The starting design is a 73-residue minibinder that lays its first and fourth helices against a mostly helical patch of succinate dehydrogenase from Alphaproteobacteria. All structures and binding effects here are computational predictions, with no experimental measurements behind them.

Target sequence: MPVSRTKSLLAIATLALSGCVAGESMMQETTRSLARTAVNGAANHYLPGVNVSPYTDCVINNAQTGELMQLAQYASAGANGATQAWPVVRTIASRPEATQCLIQSLSATDLLKVGGASL

Starting design: NLSKEEFKKLLLRLIFYYIDGDEEKAKETAKEILKGLGSDDPDESFDEAVAKNGPNAYKILYEMAVERIEKQN

Here is the predicted structure of the unmutated complex.
Amino acid sequence: MPVSRTKSLLAIATLALSGCVAGESMMQETTRSLARTAVNGAANHYLPGVNVSPYTDCVINNAQTGELMQLAQYASAGANGATQAWPVVRTIASRPEATQCLIQSLSATDLLKVGGASL
Amino acid sequence: NLSKEEFKKLLLRLIFYYIDGDEEKAKETAKEILKGLGSDDPDESFDEAVAKNGPNAYKILYEMAVERIEKQN
Repeated sequence: MPVSRTKSLLAIATLALSGCVAGESMMQETTRSLARTAVNGAANHYLPGVNVSPYTDCVINNAQTGELMQLAQYASAGANGATQAWPVVRTIASRPEATQCLIQSLSATDLLKVGGASL
Repeated sequence: NLSKEEFKKLLLRLIFYYIDGDEEKAKETAKEILKGLGSDDPDESFDEAVAKNGPNAYKILYEMAVERIEKQN
């Protein structure tokens, strides 16, 4: 059945290519997910009780690849991870694009909650 | 006169400096907020806020600026 085996080889090659692309996408998505966990952890540590979603997205979407990898390393360490992540988060959040994202995402109600949690 | 966006930027900077324990930059940022709120002498206004409110001075100044943001539409 040469035609059947040829189709099987094409299917294997297609899956392998898709697997490579999916593997890289899953590794990139895994790194972003871990980095997001670290950013959430840092924000929850310093801003308890605040919805951190606007901060997290603004930071992750403006992070450099090396910064995402650093944040991913801190994802599992609780308060120690939050303390280690914070300087990286602040560096990213201080970028014009991230700052603009933050000020556009925060309502007056959100700002009151942030101030109450930290000041 | 500060825009809503400029006030929000100052408020975020105050939060970051306060969390970092950078008292000098937190004070400087609070004085910028006071100037934006209309203070003619932000140094004196800051000292008065601390004298009146003690540890709550930053929180109260922050809340005043948020109220200003709400009124700017």

Helix 1 runs from the target's Ile103 and Leu106 to its Trp86 and Arg90, while helix 4 covers the target from Ala108 to Leu119. Mutations are always in the binder.

## Trial 1

Phenylalanine goes in place of Tyr62, which hydrogen-bonds to the target's Leu111 backbone, and aspartate in place of Glu70, which touches target Ala108. Predicted binding moves neither up nor down appreciably, and the start remains the running best. Phe62 loses the hydrogen bond but still covers the target's Leu111, Gly115 and Leu119, suggesting that the ring matters more than its hydroxyl.

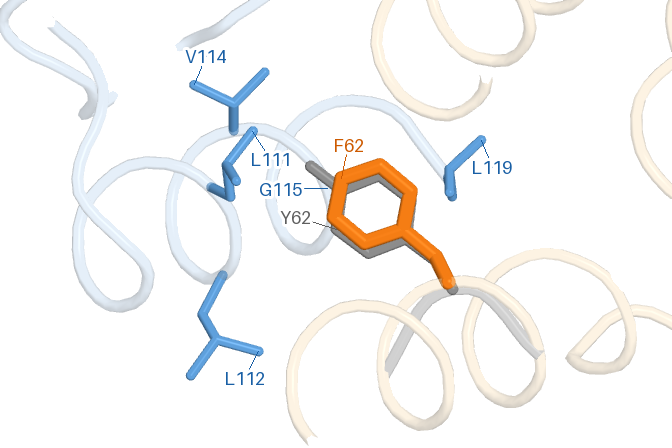
Phenylalanine in place of Tyr62 near target Leu111, Gly115 and Leu119, with the old side chain gray, the new one orange and target residues blue. These views use one predicted model apiece and draw its polar contacts as dashes; the discussion ignores those that don't recur across predictions.

## Trial 2

Alanine goes in place of Tyr18, which rests on the target's Ser118 and Leu119, and histidine in place of Tyr58, which grazes Leu119. Should the binder carry both, its affinity is expected to hold about steady, so neither is kept. Ala18 makes little contact, but binder Leu14 now reaches Leu119 and may compensate.

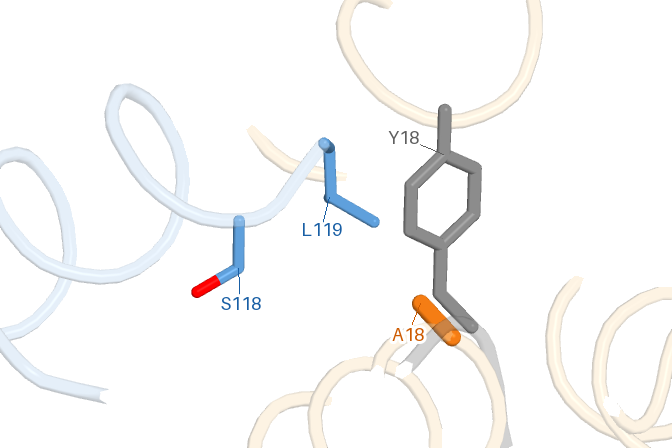
Alanine in place of Tyr18 beside target Ser118 and Leu119.

## Trial 3

Serine goes in place of both Glu5 and Phe16, tyrosine in place of Val66, and leucine in place of Ile69. Glu5 touches target Ile103; Phe16 touches Trp86, Arg90 and Ala93; Val66 touches Ala108 and Leu112; Ile69 grazes Leu111. The set strongly destabilizes the modelled complex and is dropped. No reliable binding position emerges. Losing the Phe16 ring and crowding position 66 are both plausible causes.

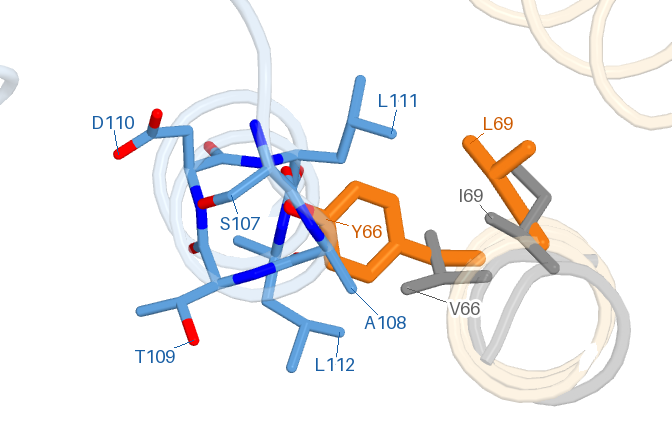
Tyrosine in place of Val66 and leucine in place of Ile69, overlaid on the earlier pose near target Ala108, Leu111 and Leu112.

## Trial 4

This trial puts tyrosine in place of Phe16, against the target's Trp86, Arg90 and Ala93, and alanine in place of Lys59, against its Leu119. Binding drops sharply, per the model, and the pair is discarded. The binder's placement becomes uncertain, perhaps because the added hydroxyl fits poorly or the Leu119 contact is missed.

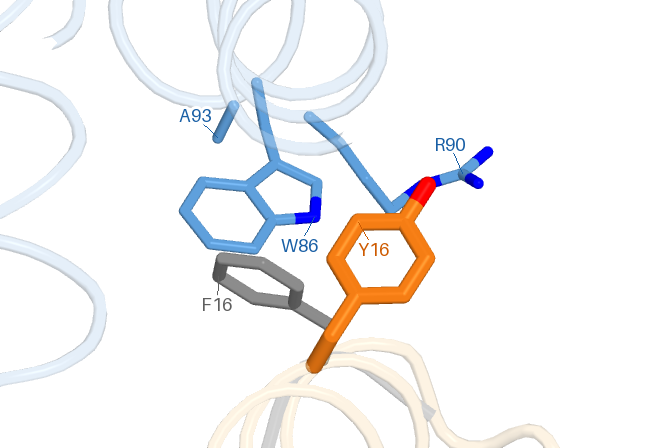
Tyrosine in place of Phe16, overlaid on the earlier pose near target Trp86, Arg90 and Ala93.

## Trial 5

The mutations of trial 1 return, with glutamine in place of Lys8 and proline in place of Ile15. Lys8 hydrogen-bonds to the backbone of target Ile103 and Leu106; Ile15 touches Val114, Ser118 and Leu119. The predicted outcome is a large loss of engagement, and nothing is kept. No dependable pose is found. The repeated pair was tolerated before, so suspicion falls on losing the lysine or putting proline inside a helix.

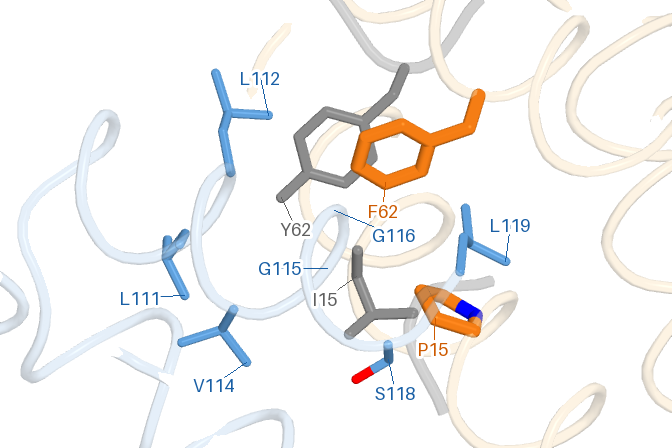
Phenylalanine in place of Tyr62 and proline in place of Ile15 near target Leu111, Val114 and Leu119.

## Trial 6

Threonine goes in place of Ile19, which contacts the target's Tyr46, Trp86 and Ser118, and aspartate in place of Lys59, which contacts its Leu119. Predicted binding heads steeply downward, so both are dropped. Thr19 makes a backbone hydrogen bond to target Arg90, but Asp59 only brushes Leu119, and binder Asp20 loses its hydrogen bond to Trp86. The new bond apparently cannot repay the lost packing.

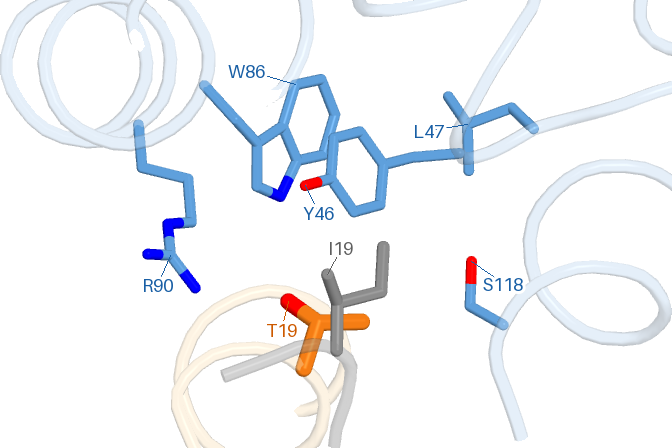
Threonine in place of Ile19 near target Tyr46, Trp86 and Arg90.

## Trial 7

Glutamine goes in place of Leu12, which lies against target Leu102 and Leu106, and glycine in place of Tyr62, over Leu111, Gly115 and Leu119. With both, affinity is expected to fall far, and the running best stands. The binder has no clear placement, possibly because both helices lose hydrophobic contact.

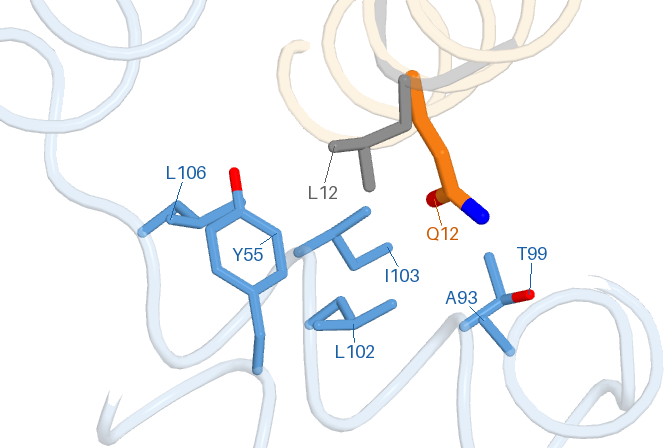
Glutamine in place of Leu12, overlaid on the earlier pose near target Leu102 and Leu106.

## Trial 8

Glutamine in place of Leu12 now comes with phenylalanine in place of Tyr18, the neighbor of target Ser118 and Leu119. The pair greatly destabilizes the predicted complex and is set aside. The pose is again unreliable. Since position 18 tolerated alanine, a polar amide among the target's leucines is the likelier cause.

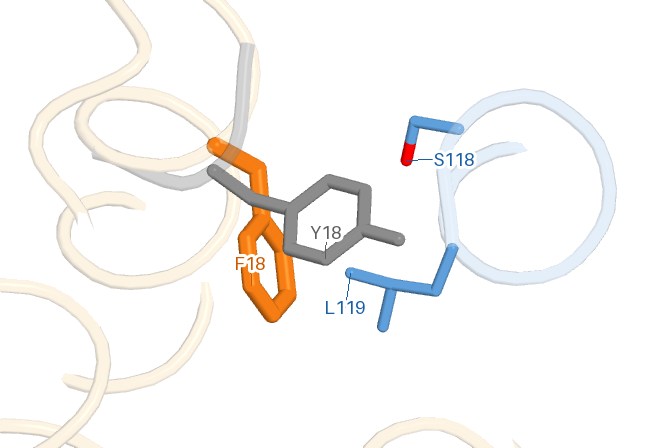
Phenylalanine in place of Tyr18, overlaid on the earlier pose near target Ser118 and Leu119.

## Trial 9

This trial puts leucine in place of Lys9, which touches target Thr99, and asparagine in place of Tyr17, which has no consistent target contact. Binding rises, per the model, and this becomes the running best. Leu9 settles against the target's Ile103, and Asn17 hydrogen-bonds to its Arg90. Each suits its partner chemically, so either or both may help.

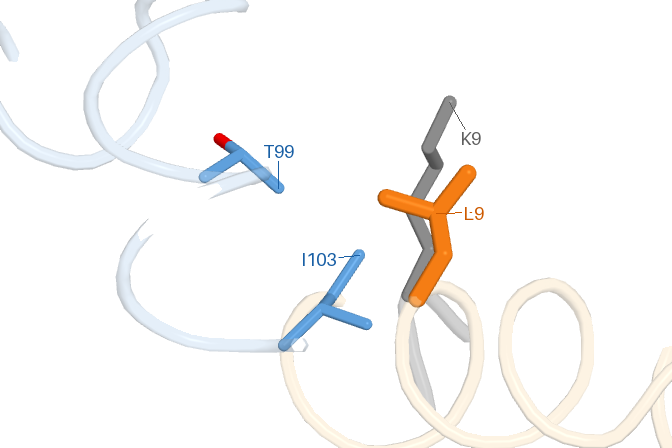
Leucine in place of Lys9 near target Thr99 and Ile103.

## Trial 10

Aspartate goes in place of Glu5, isoleucine in place of Leu12, valine in place of Ile15, and alanine in place of Glu70. The old residues touch, respectively, the target's Ile103; Leu102 and Leu106; Val114, Ser118 and Leu119; and Ala108. Predicted engagement improves, and all four join the running best. Ile12 adds target Ile103 to its partners and binder Val66 gains Leu111, while Val15 keeps only Val114 and Ala70 hardly reaches Ala108. A snugger hydrophobic fit may be responsible, but no mutation is isolated.

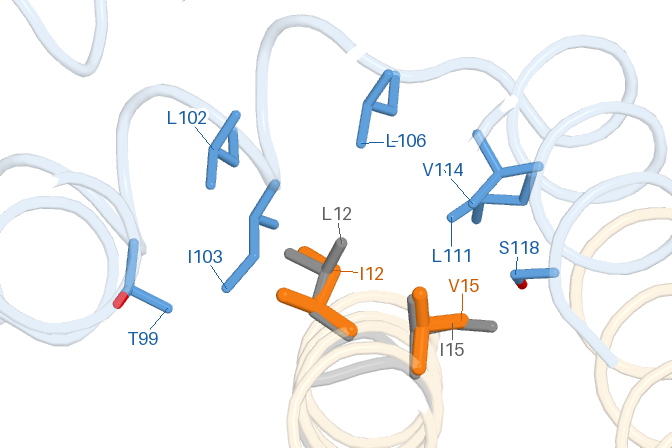
Isoleucine in place of Leu12 and valine in place of Ile15 near target Leu102, Ile103, Leu106 and Val114.

## Trial 11

Alanine goes in place of Glu23, which has no lasting target contact, and leucine in place of Tyr58, which grazes target Leu119. Predicted binding shows no real shift, and neither is kept. Contacts stay much the same, as befits peripheral positions.

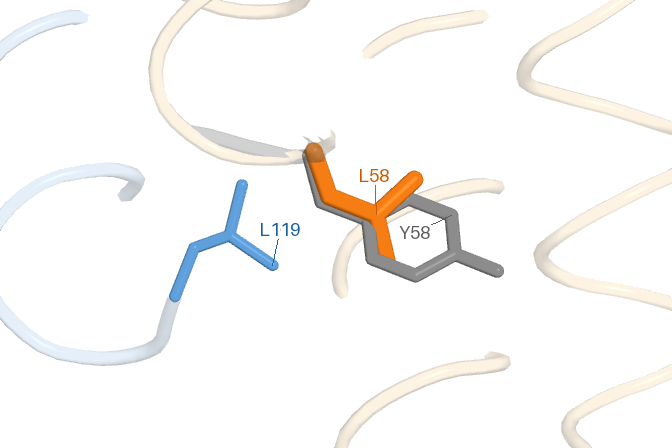
Leucine in place of Tyr58 near target Leu119.

## Trial 12

Phenylalanine goes in place of Lys8, the partner of the target's Ile103 and Leu106 backbone, and tyrosine in place of Phe16, which now also touches target Leu102. A binder carrying both is expected to lose much affinity, so they are dropped. No trustworthy pose results. Phenylalanine cannot supply the lysine's hydrogen bonds, and Tyr16 also featured in trial 4's loss, so either could be responsible.

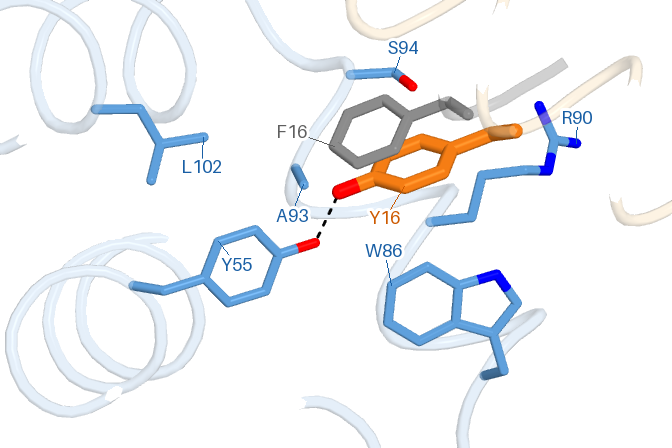
Tyrosine in place of Phe16 near target Trp86, Arg90, Ala93 and Leu102.

## Trial 13

Valine goes in place of both Asp5 and Ala70, serine in place of Leu11, and glutamate in place of Asp20. Asp5 touches target Ile103, while Leu11 and Ala70 skim Leu111 and Ala108. Asp20 hydrogen-bonds to target Trp86 and forms a salt bridge with Arg90. The set severely destabilizes the computed complex and is discarded. The pose is uncertain; a longer acid may miss Asp20's partners, though the other mutations could equally contribute.

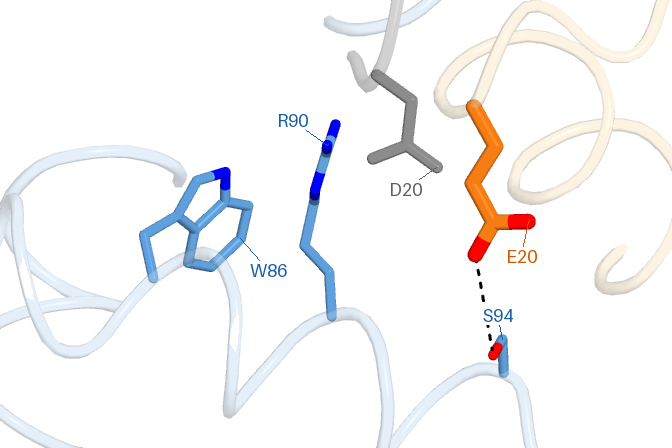
Glutamate in place of Asp20 near target Trp86 and Arg90.

## Trial 14

This trial puts leucine in place of Lys8, which bonds to the target's backbone, and aspartate in place of Ile19, beside target Tyr46 and Trp86. Binding plunges, per the model, and the running best stands. No credible placement remains. Losing hydrogen bonds at one site and pressing a charge against aromatic rings at the other could both hurt.

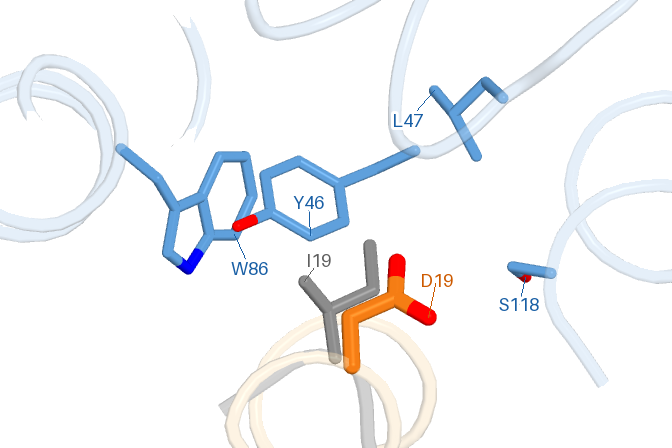
Aspartate in place of Ile19, overlaid on the earlier pose near target Tyr46 and Trp86.

## Trial 15

Aspartate goes in place of Asn17, valine in place of Tyr18, leucine in place of Tyr58, and alanine in place of Glu67. Asn17 bonds to target Arg90, Tyr18 touches Ser118 and Leu119, Tyr58 grazes Leu119, and Glu67 has no regular partner. Predicted engagement is essentially unchanged, and none is kept. Asp17 forms a salt bridge with Arg90 and Val18 retains Leu119, suggesting some latitude at both positions.

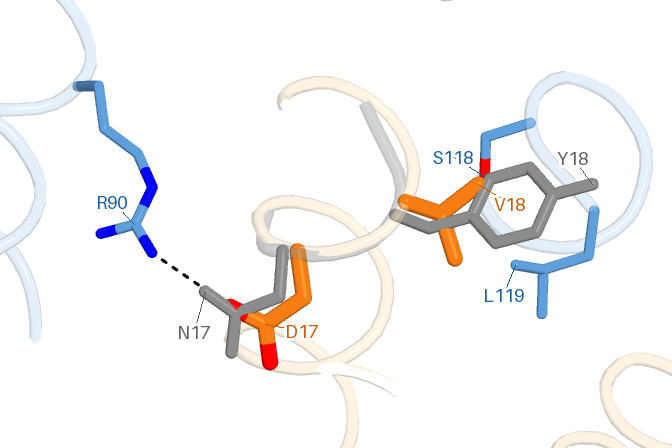
Valine in place of Tyr18 and aspartate in place of Asn17 near target Arg90, Ser118 and Leu119.

## Trial 16

Glutamine goes in place of Leu11, which skims target Leu111, and proline in place of Ile19, against Tyr46, Trp86 and Ser118. Predicted binding turns sharply downward, and both are dropped. The binder finds no settled position. Proline may distort helix 1 and, like threonine and aspartate, forfeit isoleucine's packing, though Gln11 may contribute.

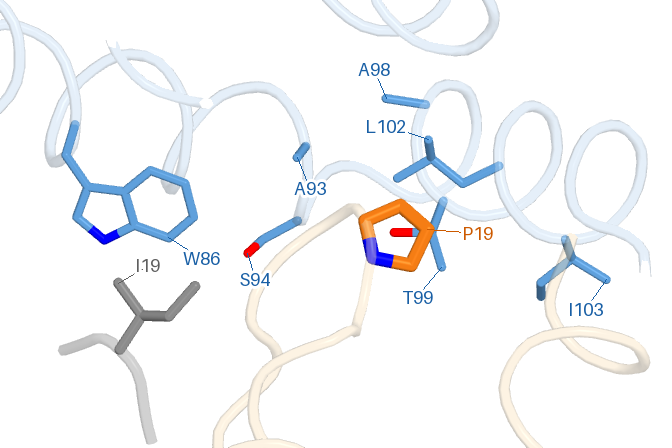
Proline in place of Ile19, overlaid on the earlier pose, with target Trp86, Ala93 and Leu102 drawn.

## Trial 17

Leucine goes in place of Tyr58, which grazes target Leu119, and isoleucine in place of Leu61, which has no stable target contact. With both, affinity is expected to rise, making this the running best. Neither gains a contact, though binder Leu11 now rests on target Leu111. Leu58 appeared in two neutral trials, hinting at an indirect effect of Ile61, but the contacts do not settle the cause.

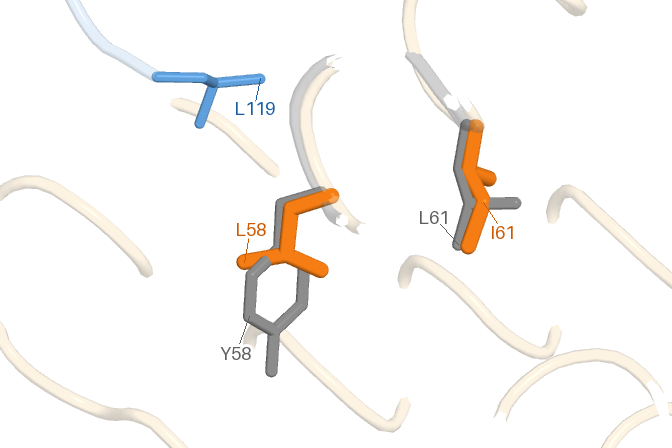
Leucine in place of Tyr58 and isoleucine in place of Leu61, with target Leu119 drawn.

## What the target wants

The best design overall combines the mutations of trials 9, 10 and 17. It has a confidently modelled interface and is predicted to bind far better than the start.

Final design: NLSKDEFKLLLIRLVFNYIDGDEEKAKETAKEILKGLGSDDPDESFDEAVAKNGPNALKIIYEMAVERIAKQN

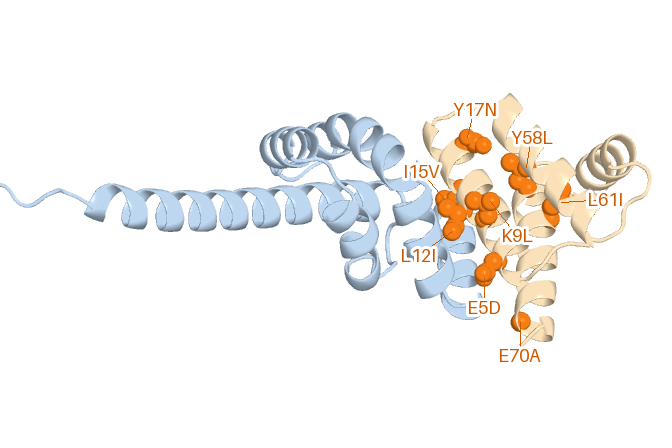
The final complex, with the target pale blue, the binder pale orange and side chains that differ from the start as orange spheres.

The predictions favor a hydrophobic face on helix 1. Binder Leu9, Leu11, Ile12 and Val15 cover the target's stretch from Leu102 to Val114, while Phe16 and Ile19 meet its Trp86. On helix 4, they favor an aromatic ring at 62 and a compact valine at 66, with Lys59 against target Leu119.

Polar partners flank this face. Binder Lys8 bonds to the target's Ile103 and Leu106 backbone, and Asp5 to its Gln104. At the other end, binder Asp20 engages Trp86 and Arg90, and asparagine or aspartate at 17 also pairs with Arg90. Positions 18, 58 and 70 appear more forgiving.

Although mutations always came in groups, the predictions argue against proline in helix 1, polar side chains at 11, 12 or 19, and replacing Lys8, Phe16 or Lys59.